The target was bacterial thioredoxin.

Target sequence: MSDKVLHINDEQFDHEVLNSDKPVLVDFWANWCGPCKMIGPFIEELAEELPDVKFVKVDIDQNSTVATKLGVMSIPNLVLFKNGEIINRQIGALPKNELKAFIENSLN

Starting nanobody sequence: DVQLVESGGGLVQPGGSLRLSCAASGFTFSIYFMGWFRQAPGKEREFIGAISWIGHGTFYAVSVKGRFTISRDNSKNTLYLQMNSLRPEDTAVYYCAASDTFRFRRAEYYDYWGQGTLVTVSS

Structure prediction before any mutation:
């Protein structure tokens, strides 16, 4: 378990995501989701490689409020925030290099 | 029917303070981002600030940061704008607005609007 990927609940979302000084990648996932588990290691590796981006996971089985508001209909659902606003979304799993490109292209 | 009703506007001297309220009805207030905008005569509507649905995320335009404070009370379906250190250039009609998205800096992101309350800052 990486110290650089933060697991949060619905009550922490404002503080950890909306108020963040860094862009935040939010990974909406669940334990029953095979593709979510496949990209978990990629998220951990990218958190080390991209220190200017904050990486956050939300377990939707335990924390459904924010996921519902964001219209999360399928997982993994990867949502990128900057300055409190959503700037891009990736639905579904990607290879690590494509996930890295998704993040970097959205921020530039 | 959705309603947003601003109140608390009026005439105030430069350096003074004023507190605006926005009473909401007809929708689930607690799941919306709320915003304040203002429009001076002959000018475009200007973003003032926004607050997240539970109230911990607050965002301000540079022109008002440090002087204005946005808050909300979800139990009363009410949005507030505390305006301190008012200047003549703050003279405008102030509008509250509601957005069900995580985009809040532009007027086009808002679905519901109040009718506005006039704030005049004059000596």
């Amino acid at each position: 378990m990486s110290d650089k990927v933060l697991h949060i609940n619905d009550e922490q979302f404002d503080h950890e995501v909306l108020n963040s000084d860094k862009p935040v990648l939010v990974d909406f996932w669940a334990n029953w989701c095979g593709p979510c588990k496949m990209i978990g290691p990629f998220i951990e590796e990218l958190a080390e490689e991209l220190p200017d981006v904050k990486f956050v996971k939300v377990d939707i089985d335990q924390n459904s409020t924010v996921a519902t508001k964001l219209g999360v209909m399928s997982i993994p659902n990867l949502v990128l925030f900057k300055n409190g606003e959503i700037i891009n979304r990736q639905i579904g799993a990607l290879p690590k290099n494509e996930l890295k490109a998704f993040i970097e292209n959205s921020l530039n | 029917d959705v309603q947003l009703v601003e109140s608390g506007g009026g005439l105030v001297q430069p350096g003074g303070s004023l507190r605006l309220s926005c009473a909401a009805s007809g929708f689930t207030f607690s799941i919306y981002f709320m915003g304040w905008f203002r429009q001076a005569p002959g000018k475009e509507r200007e973003f003032i600030g926004a607050i997240s649905w539970i109230g911990h995320g607050t965002f301000y335009a540079v022109s008002v940061k440090g002087r204005f404070t946005i808050s909300r009370d979800n139990s009363k379906n009410t949005l507030y704008l505390q305006m301190n250190s008012l200047r003549p250039e703050d003279t405008a009609v102030y509008y509250c607005a509601a957005s069900d998205t995580f985009r809040f800096r532009r007027a086009e992101y808002y679905d519901y609007w109040g009718q506005g309350t006039l704030v005049t800052v004059s000596s």

All structures and binding changes described here were computed by a model, and none was measured.

## Step 1: Positions 54 and 103

The nanobody mutations I54->S and R103->I together came out ahead of the start in the prediction. In CDR2, I54 had rested against the target's D14, and serine replaced that contact with a hydrogen bond, a natural match for a carboxylate. The nearby binder residue H56 lost its backbone hydrogen bond to D14. In CDR3, position 103 only grazed target E85 and I86, before and after. The new bond may explain the gain, although neither mutation was tried alone. Both were kept in the working design.

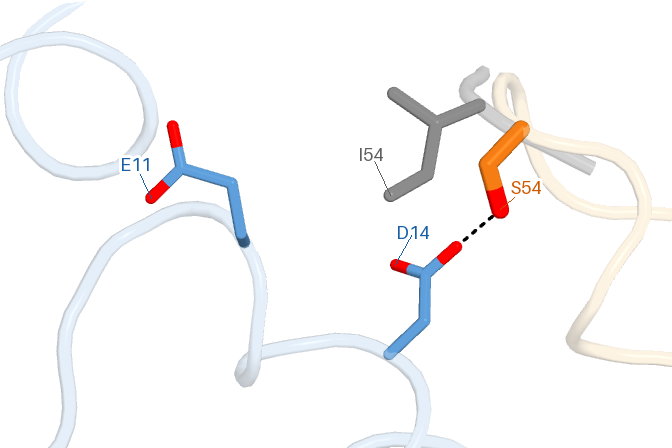
I54->S is shown near target E11 and D14, with the old side chain in gray, the new one in orange and target residues in blue. Throughout, dashed lines are the polar contacts of just the one model drawn; a bond that most other predictions lack is treated as absent in the text.

## Step 2: Positions 54 and 102

With S54->D and F102->W, the nanobody was expected to be a far weaker binder than the working design. S54 had hydrogen-bonded to target D14, while F102 in CDR3 had packed against target L18, L70, F81 and I86. No reliable complex emerged, so the new contacts were unknown. Aspartate might repel D14, and tryptophan might be too bulky for the hydrophobic patch. Both mutations were dropped.

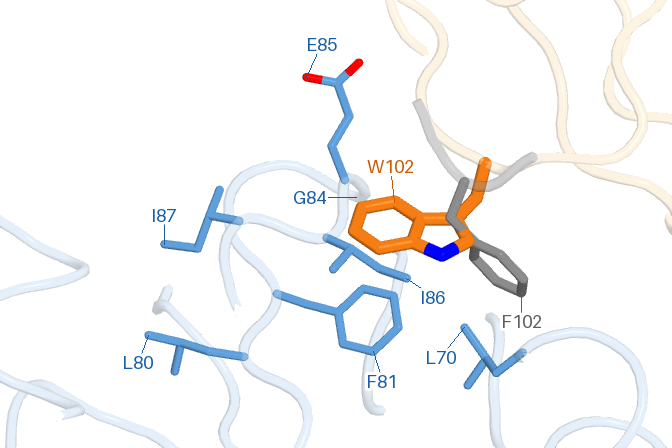
F102->W is laid onto the earlier design's pose, near target L70, F81 and I86.

## Step 3: Positions 52 and 56

The CDR2 pair S52->T and H56->G was predicted to be strongly deleterious and was not kept. S52 had hydrogen-bonded to target D14, while H56 had leaned on D14 and bonded through its backbone to target N19. The variant could not be placed with confidence. Threonine retains a hydroxyl, but its extra methyl might crowd the site, or glycine might loosen the loop.

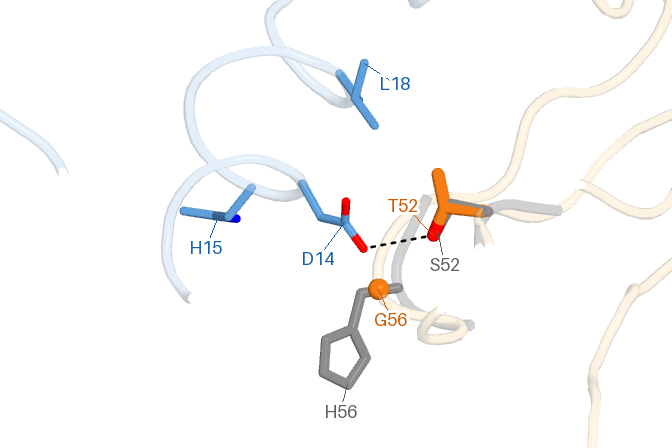
S52->T and H56->G appear with target D14, H15 and L18.

## Step 4: Position 57

G57->S came out far ahead in the prediction. This CDR2 glycine had made only marginal contact with target D14 and N19, whereas serine hydrogen-bonded to D14, joining the binder's S52 and S54. Another small donor around the carboxylate probably contributed much of the benefit.

Contacts also shifted elsewhere. The binder's I31 gained a backbone hydrogen bond to target K69, its W53 gained packing against target L18, and its H56 lost the backbone bond to target N19. S57 entered the working design.

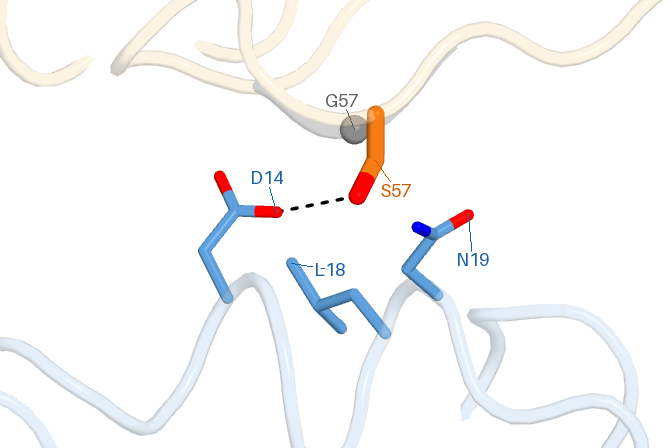
G57->S is shown beside target D14, L18 and N19.

## Step 5: Positions 56 and 103

Combining H56->N with I103->W gave what was expected to be a much weaker binder, so the working design stayed unchanged. H56 had rested on target D14, and I103 had only brushed target E85 and I86. These modest contacts did not explain so large a loss, and the variant had no dependable pose to inspect.

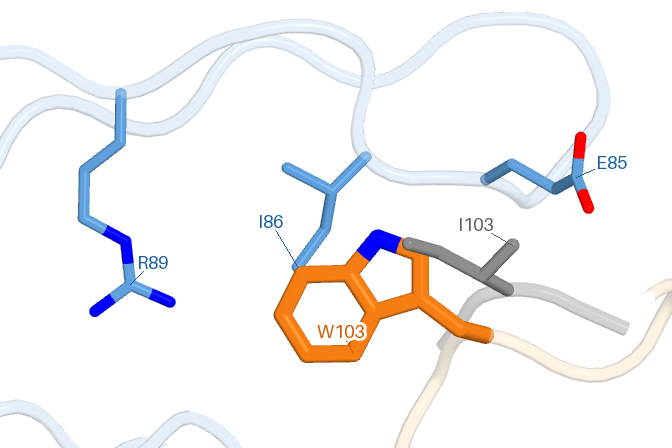
I103->W is drawn with target E85, I86 and R89.

## Step 6: Positions 33 and 57

F33->I and S57->G fell far behind in the prediction and were discarded. F33 in CDR1 had packed against target L18, and S57 had hydrogen-bonded to target D14. The new interface was uncertain, but restoring glycine undid the mutation from step 4 and probably accounted for part of the loss. Any separate cost of removing the F33 ring remained unknown.

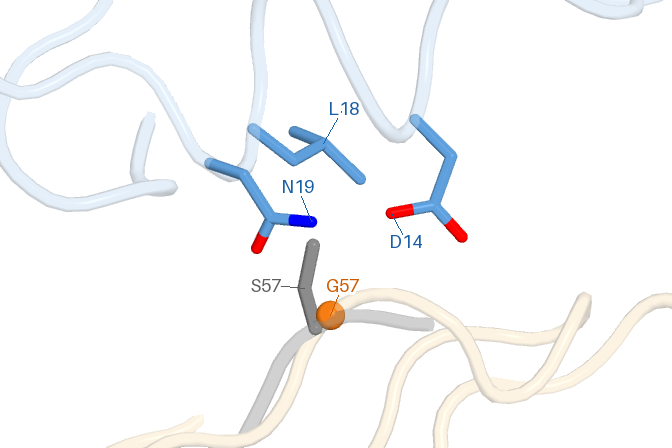
S57->G appears near target D14, L18 and N19.

## Step 7: Position 102

On its own, F102->L was predicted to be highly deleterious. The phenylalanine had nestled among target L18, K69, L70, F81 and I86, with a hydrogen bond joining its backbone to that of I86. Leucine yielded no trustworthy complex. It is hydrophobic too, but smaller and without a flat ring, suggesting that this patch depended on shape as well as nonpolar character. F102 was retained.

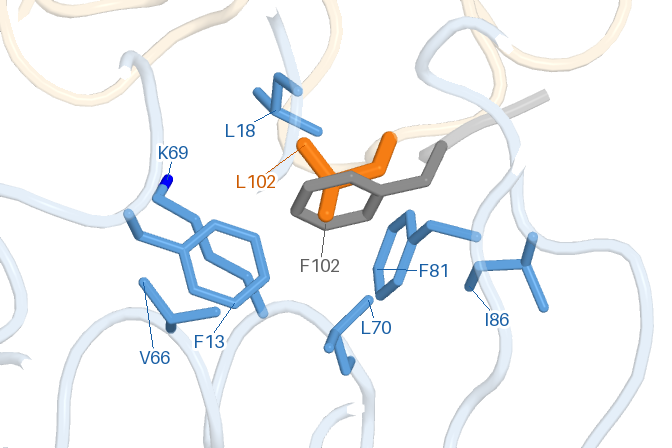
F102->L is shown among target L18, K69, L70, F81 and I86.

## Step 8: Positions 102 and 104

The variant carrying F102->V and F104->H was expected to bind far more weakly and was set aside. F102 had occupied the hydrophobic patch, while F104 had lain against target G84 and E85, with a backbone hydrogen bond to E85. The model found no convincing placement. Valine probably left the patch underfilled, and the effect of the more polar histidine could not be separated from that.

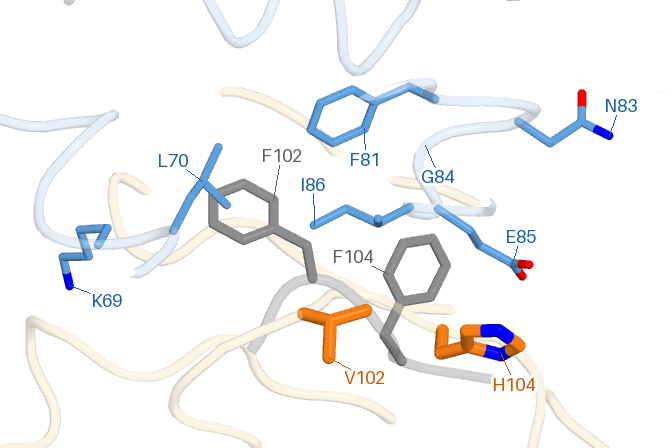
F102->V and F104->H are drawn with target L70, F81, G84, E85 and I86.

## Step 9: Positions 102 and 104

F102->K with F104->N came out far behind the working design in the prediction. Both rings, which had covered the target's hydrophobic patch and its neighboring G84 and E85, gave way to polar side chains, and no clear binding mode remained. Burying a charged lysine among nonpolar residues would probably be costly, although asparagine may have contributed too. Neither was carried forward.

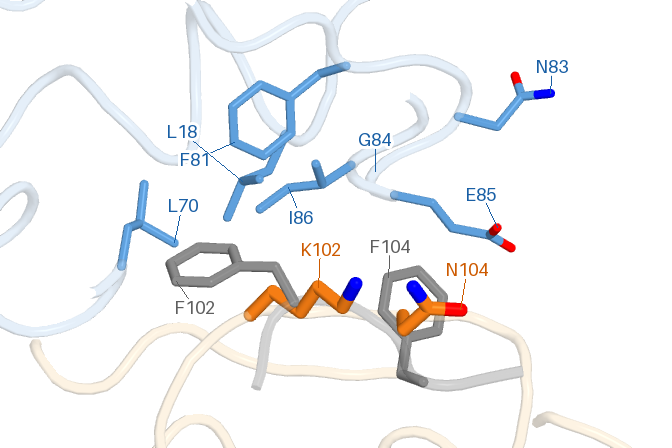
F102->K and F104->N appear alongside target L18, L70, F81, E85 and I86.

## Step 10: Positions 54 and 56

Together, S54->T and H56->K were predicted to be beneficial. Threonine preserved serine's hydrogen bond to target D14, while lysine scarcely reached D14, against which histidine had packed. The contacts therefore offered no clear reason for the gain. The branched threonine might steady the loop, or lysine might attract the acidic residue from a distance. Both mutations joined the working design.

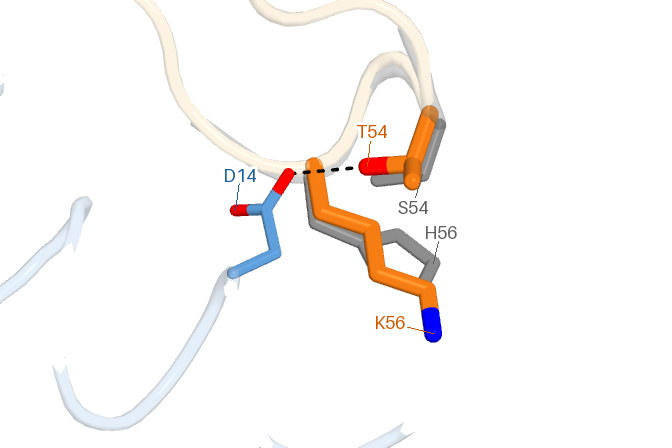
S54->T and H56->K are shown with target D14.

## Step 11: Positions 59 and 102

A much weaker binder was expected from F59->N plus F102->V, and the pair was rejected. F59 in CDR2 had packed against target L18, N83 and G84, sharing L18 with the binder's F102. The variant's contacts could not be modelled reliably, but shrinking both side chains plausibly removed much of the nonpolar cover around that leucine.

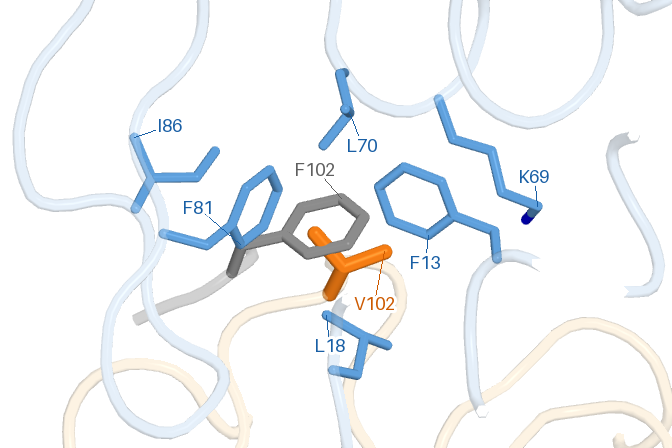
F102->V is drawn near target L18, K69, L70, F81 and I86.

## Step 12: Positions 102 and 103

The adjacent mutations F102->I and I103->H were predicted to be severely deleterious and were not adopted. In the working design, I103 now packed against target I86, at the edge of the patch filled by F102. No well-defined complex was obtained. Isoleucine may have been a poor substitute for the flat ring, and histidine may have suited I86 less well than a nonpolar neighbor.

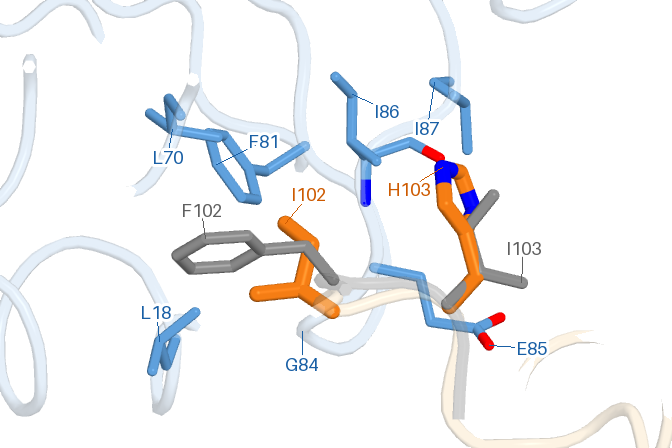
F102->I and I103->H are overlaid on the earlier design's pose, near target L18, L70, F81 and I86.

## Step 13: Position 59

F59->I alone put the nanobody far behind in the prediction. The ring had spanned target L18 and the loop residues N83 and G84, whereas the isoleucine variant had no secure pose. A shorter, branched side chain probably could not cover the same surface, despite being hydrophobic. That reading also fit the asparagine variant in step 11. F59 stayed.

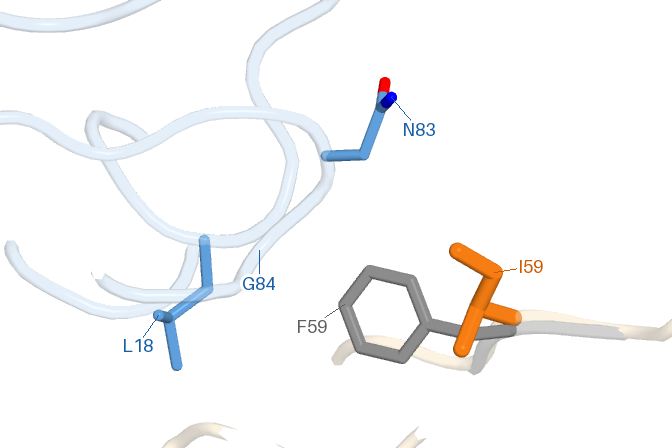
F59->I is placed on the earlier design's pose beside target L18, N83 and G84.

## Step 14: Positions 102 and 105

F102->A and R105->N were expected to make a far weaker binder, and both were left out. R105 in CDR3 had packed against target N83 and E85, hydrogen-bonded to the N83 backbone, and formed a salt bridge and a backbone hydrogen bond with E85. The new arrangement was unresolved. Asparagine lacks arginine's reach and charge, but cutting the F102 side chain down to a methyl could have explained the loss by itself.

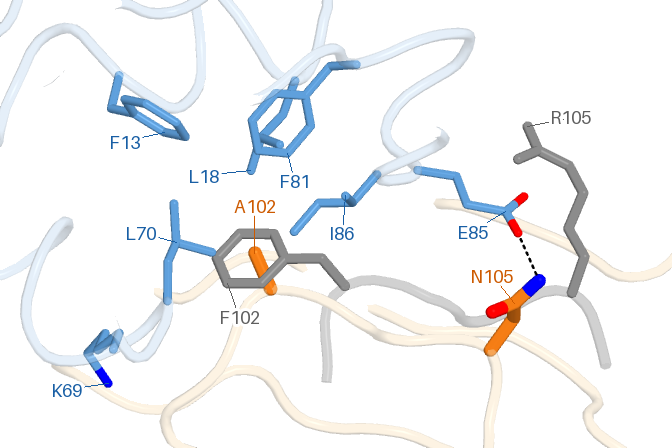
F102->A and R105->N appear with target L18, L70, F81, E85 and I86.

## Step 15: Position 102

The single mutation F102->M was predicted to be strongly deleterious. Methionine is flexible and often adapts to hydrophobic sites, yet it gave no credible pose to replace the ring's packing against target L18, K69, L70, F81 and I86. As with leucine, this suggested a need for phenylalanine's particular shape. The working design kept F102.

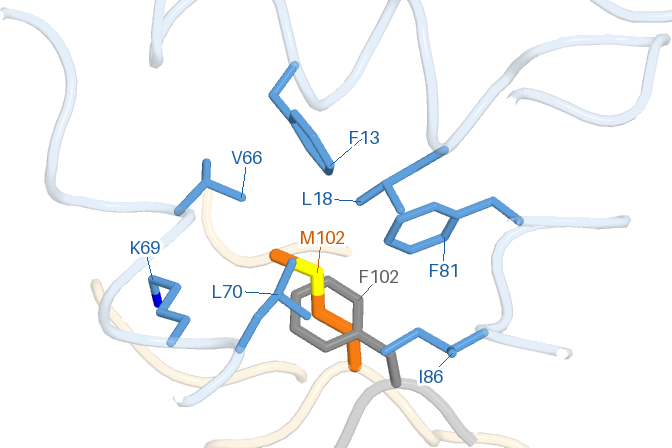
F102->M is shown amid target L18, K69, L70, F81 and I86.

## Step 16: Position 103

I103->M came out behind in the prediction. Isoleucine had packed against target I86, while methionine only skimmed E85 and I86. The binder's S57 gained a backbone hydrogen bond to target D14, which apparently did not compensate. The compact isoleucine may have sat against I86 more readily than a long, flexible chain such as methionine or the starting arginine. I103 was kept.

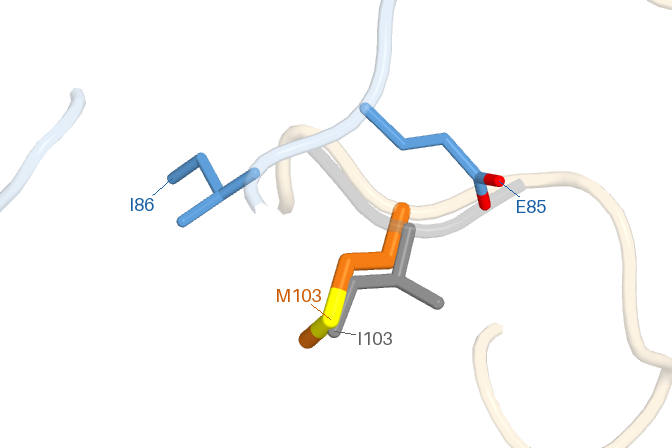
I103->M is drawn next to target E85 and I86.

## Step 17: Positions 52 and 102

With S52->N and F102->L, binding was expected to be much weaker, and neither mutation was retained. S52 had hydrogen-bonded to target D14 and F102 had filled the hydrophobic patch, but their replacements could not be confidently positioned. Because F102->L alone had caused a large predicted loss, this step said little about asparagine at position 52.

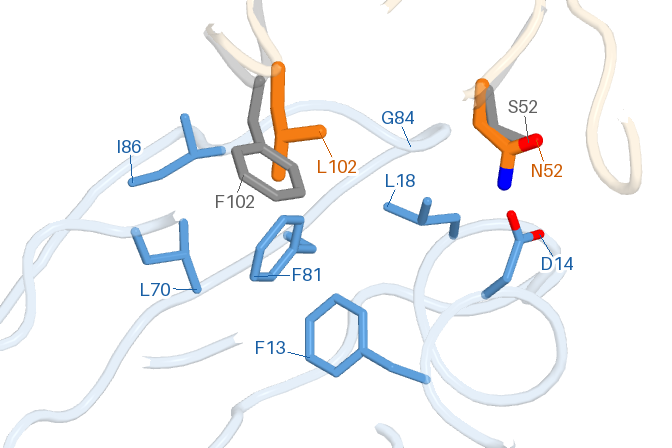
F102->L and S52->N are laid onto the earlier design's pose, near target D14, L18, L70, F81 and I86.

## The final design and what the predictions favored

The highest-ranked variant was the working design from step 10, which came out far ahead of the start in the prediction and had a confidently modelled interface. Relative to the start, it carried I54->T, H56->K, G57->S and R103->I.

Final sequence: DVQLVESGGGLVQPGGSLRLSCAASGFTFSIYFMGWFRQAPGKEREFIGAISWTGKSTFYAVSVKGRFTISRDNSKNTLYLQMNSLRPEDTAVYYCAASDTFIFRRAEYYDYWGQGTLVTVSS

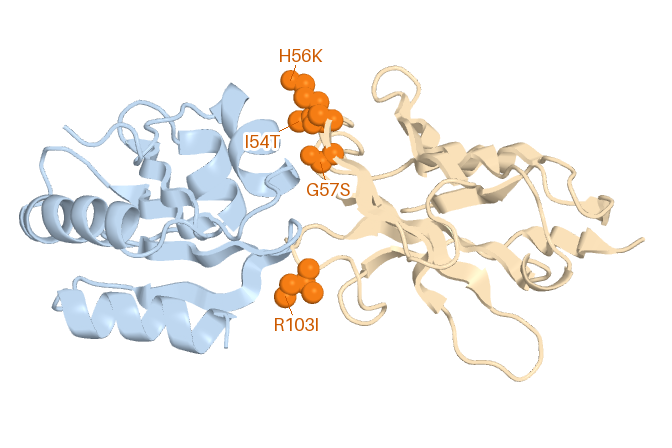
The whole final complex shows thioredoxin in pale blue and the nanobody in pale orange, with side chains that differ from the start as orange spheres.

Around target D14, the predictions favored small hydroxyl side chains: the binder's S52, T54 and S57, with the clearest evidence for S57. Lysine was accommodated at binder position 56, although its own contribution was not isolated.

Against the target's nonpolar surface, they favored phenylalanine at binder position 102, filling the patch around L18, L70, F81 and I86, and at position 59, reaching from L18 to N83 and G84. Isoleucine was preferred to methionine at binder position 103, beside target I86. The binder's F33 and W53 added packing on target L18, its I31 and W53 contacted target K69, and its F104 and positively charged R105 engaged the target from N83 to E85. None of these supporting residues was mutated alone.

The clearest changes to avoid were replacing F59 with isoleucine or F102 with leucine or methionine, and every variant lacking either phenylalanine fell far behind in the prediction. Removing the S57 hydroxyl was also disfavored, as was an acidic residue facing target D14, although the latter was tried only alongside another mutation.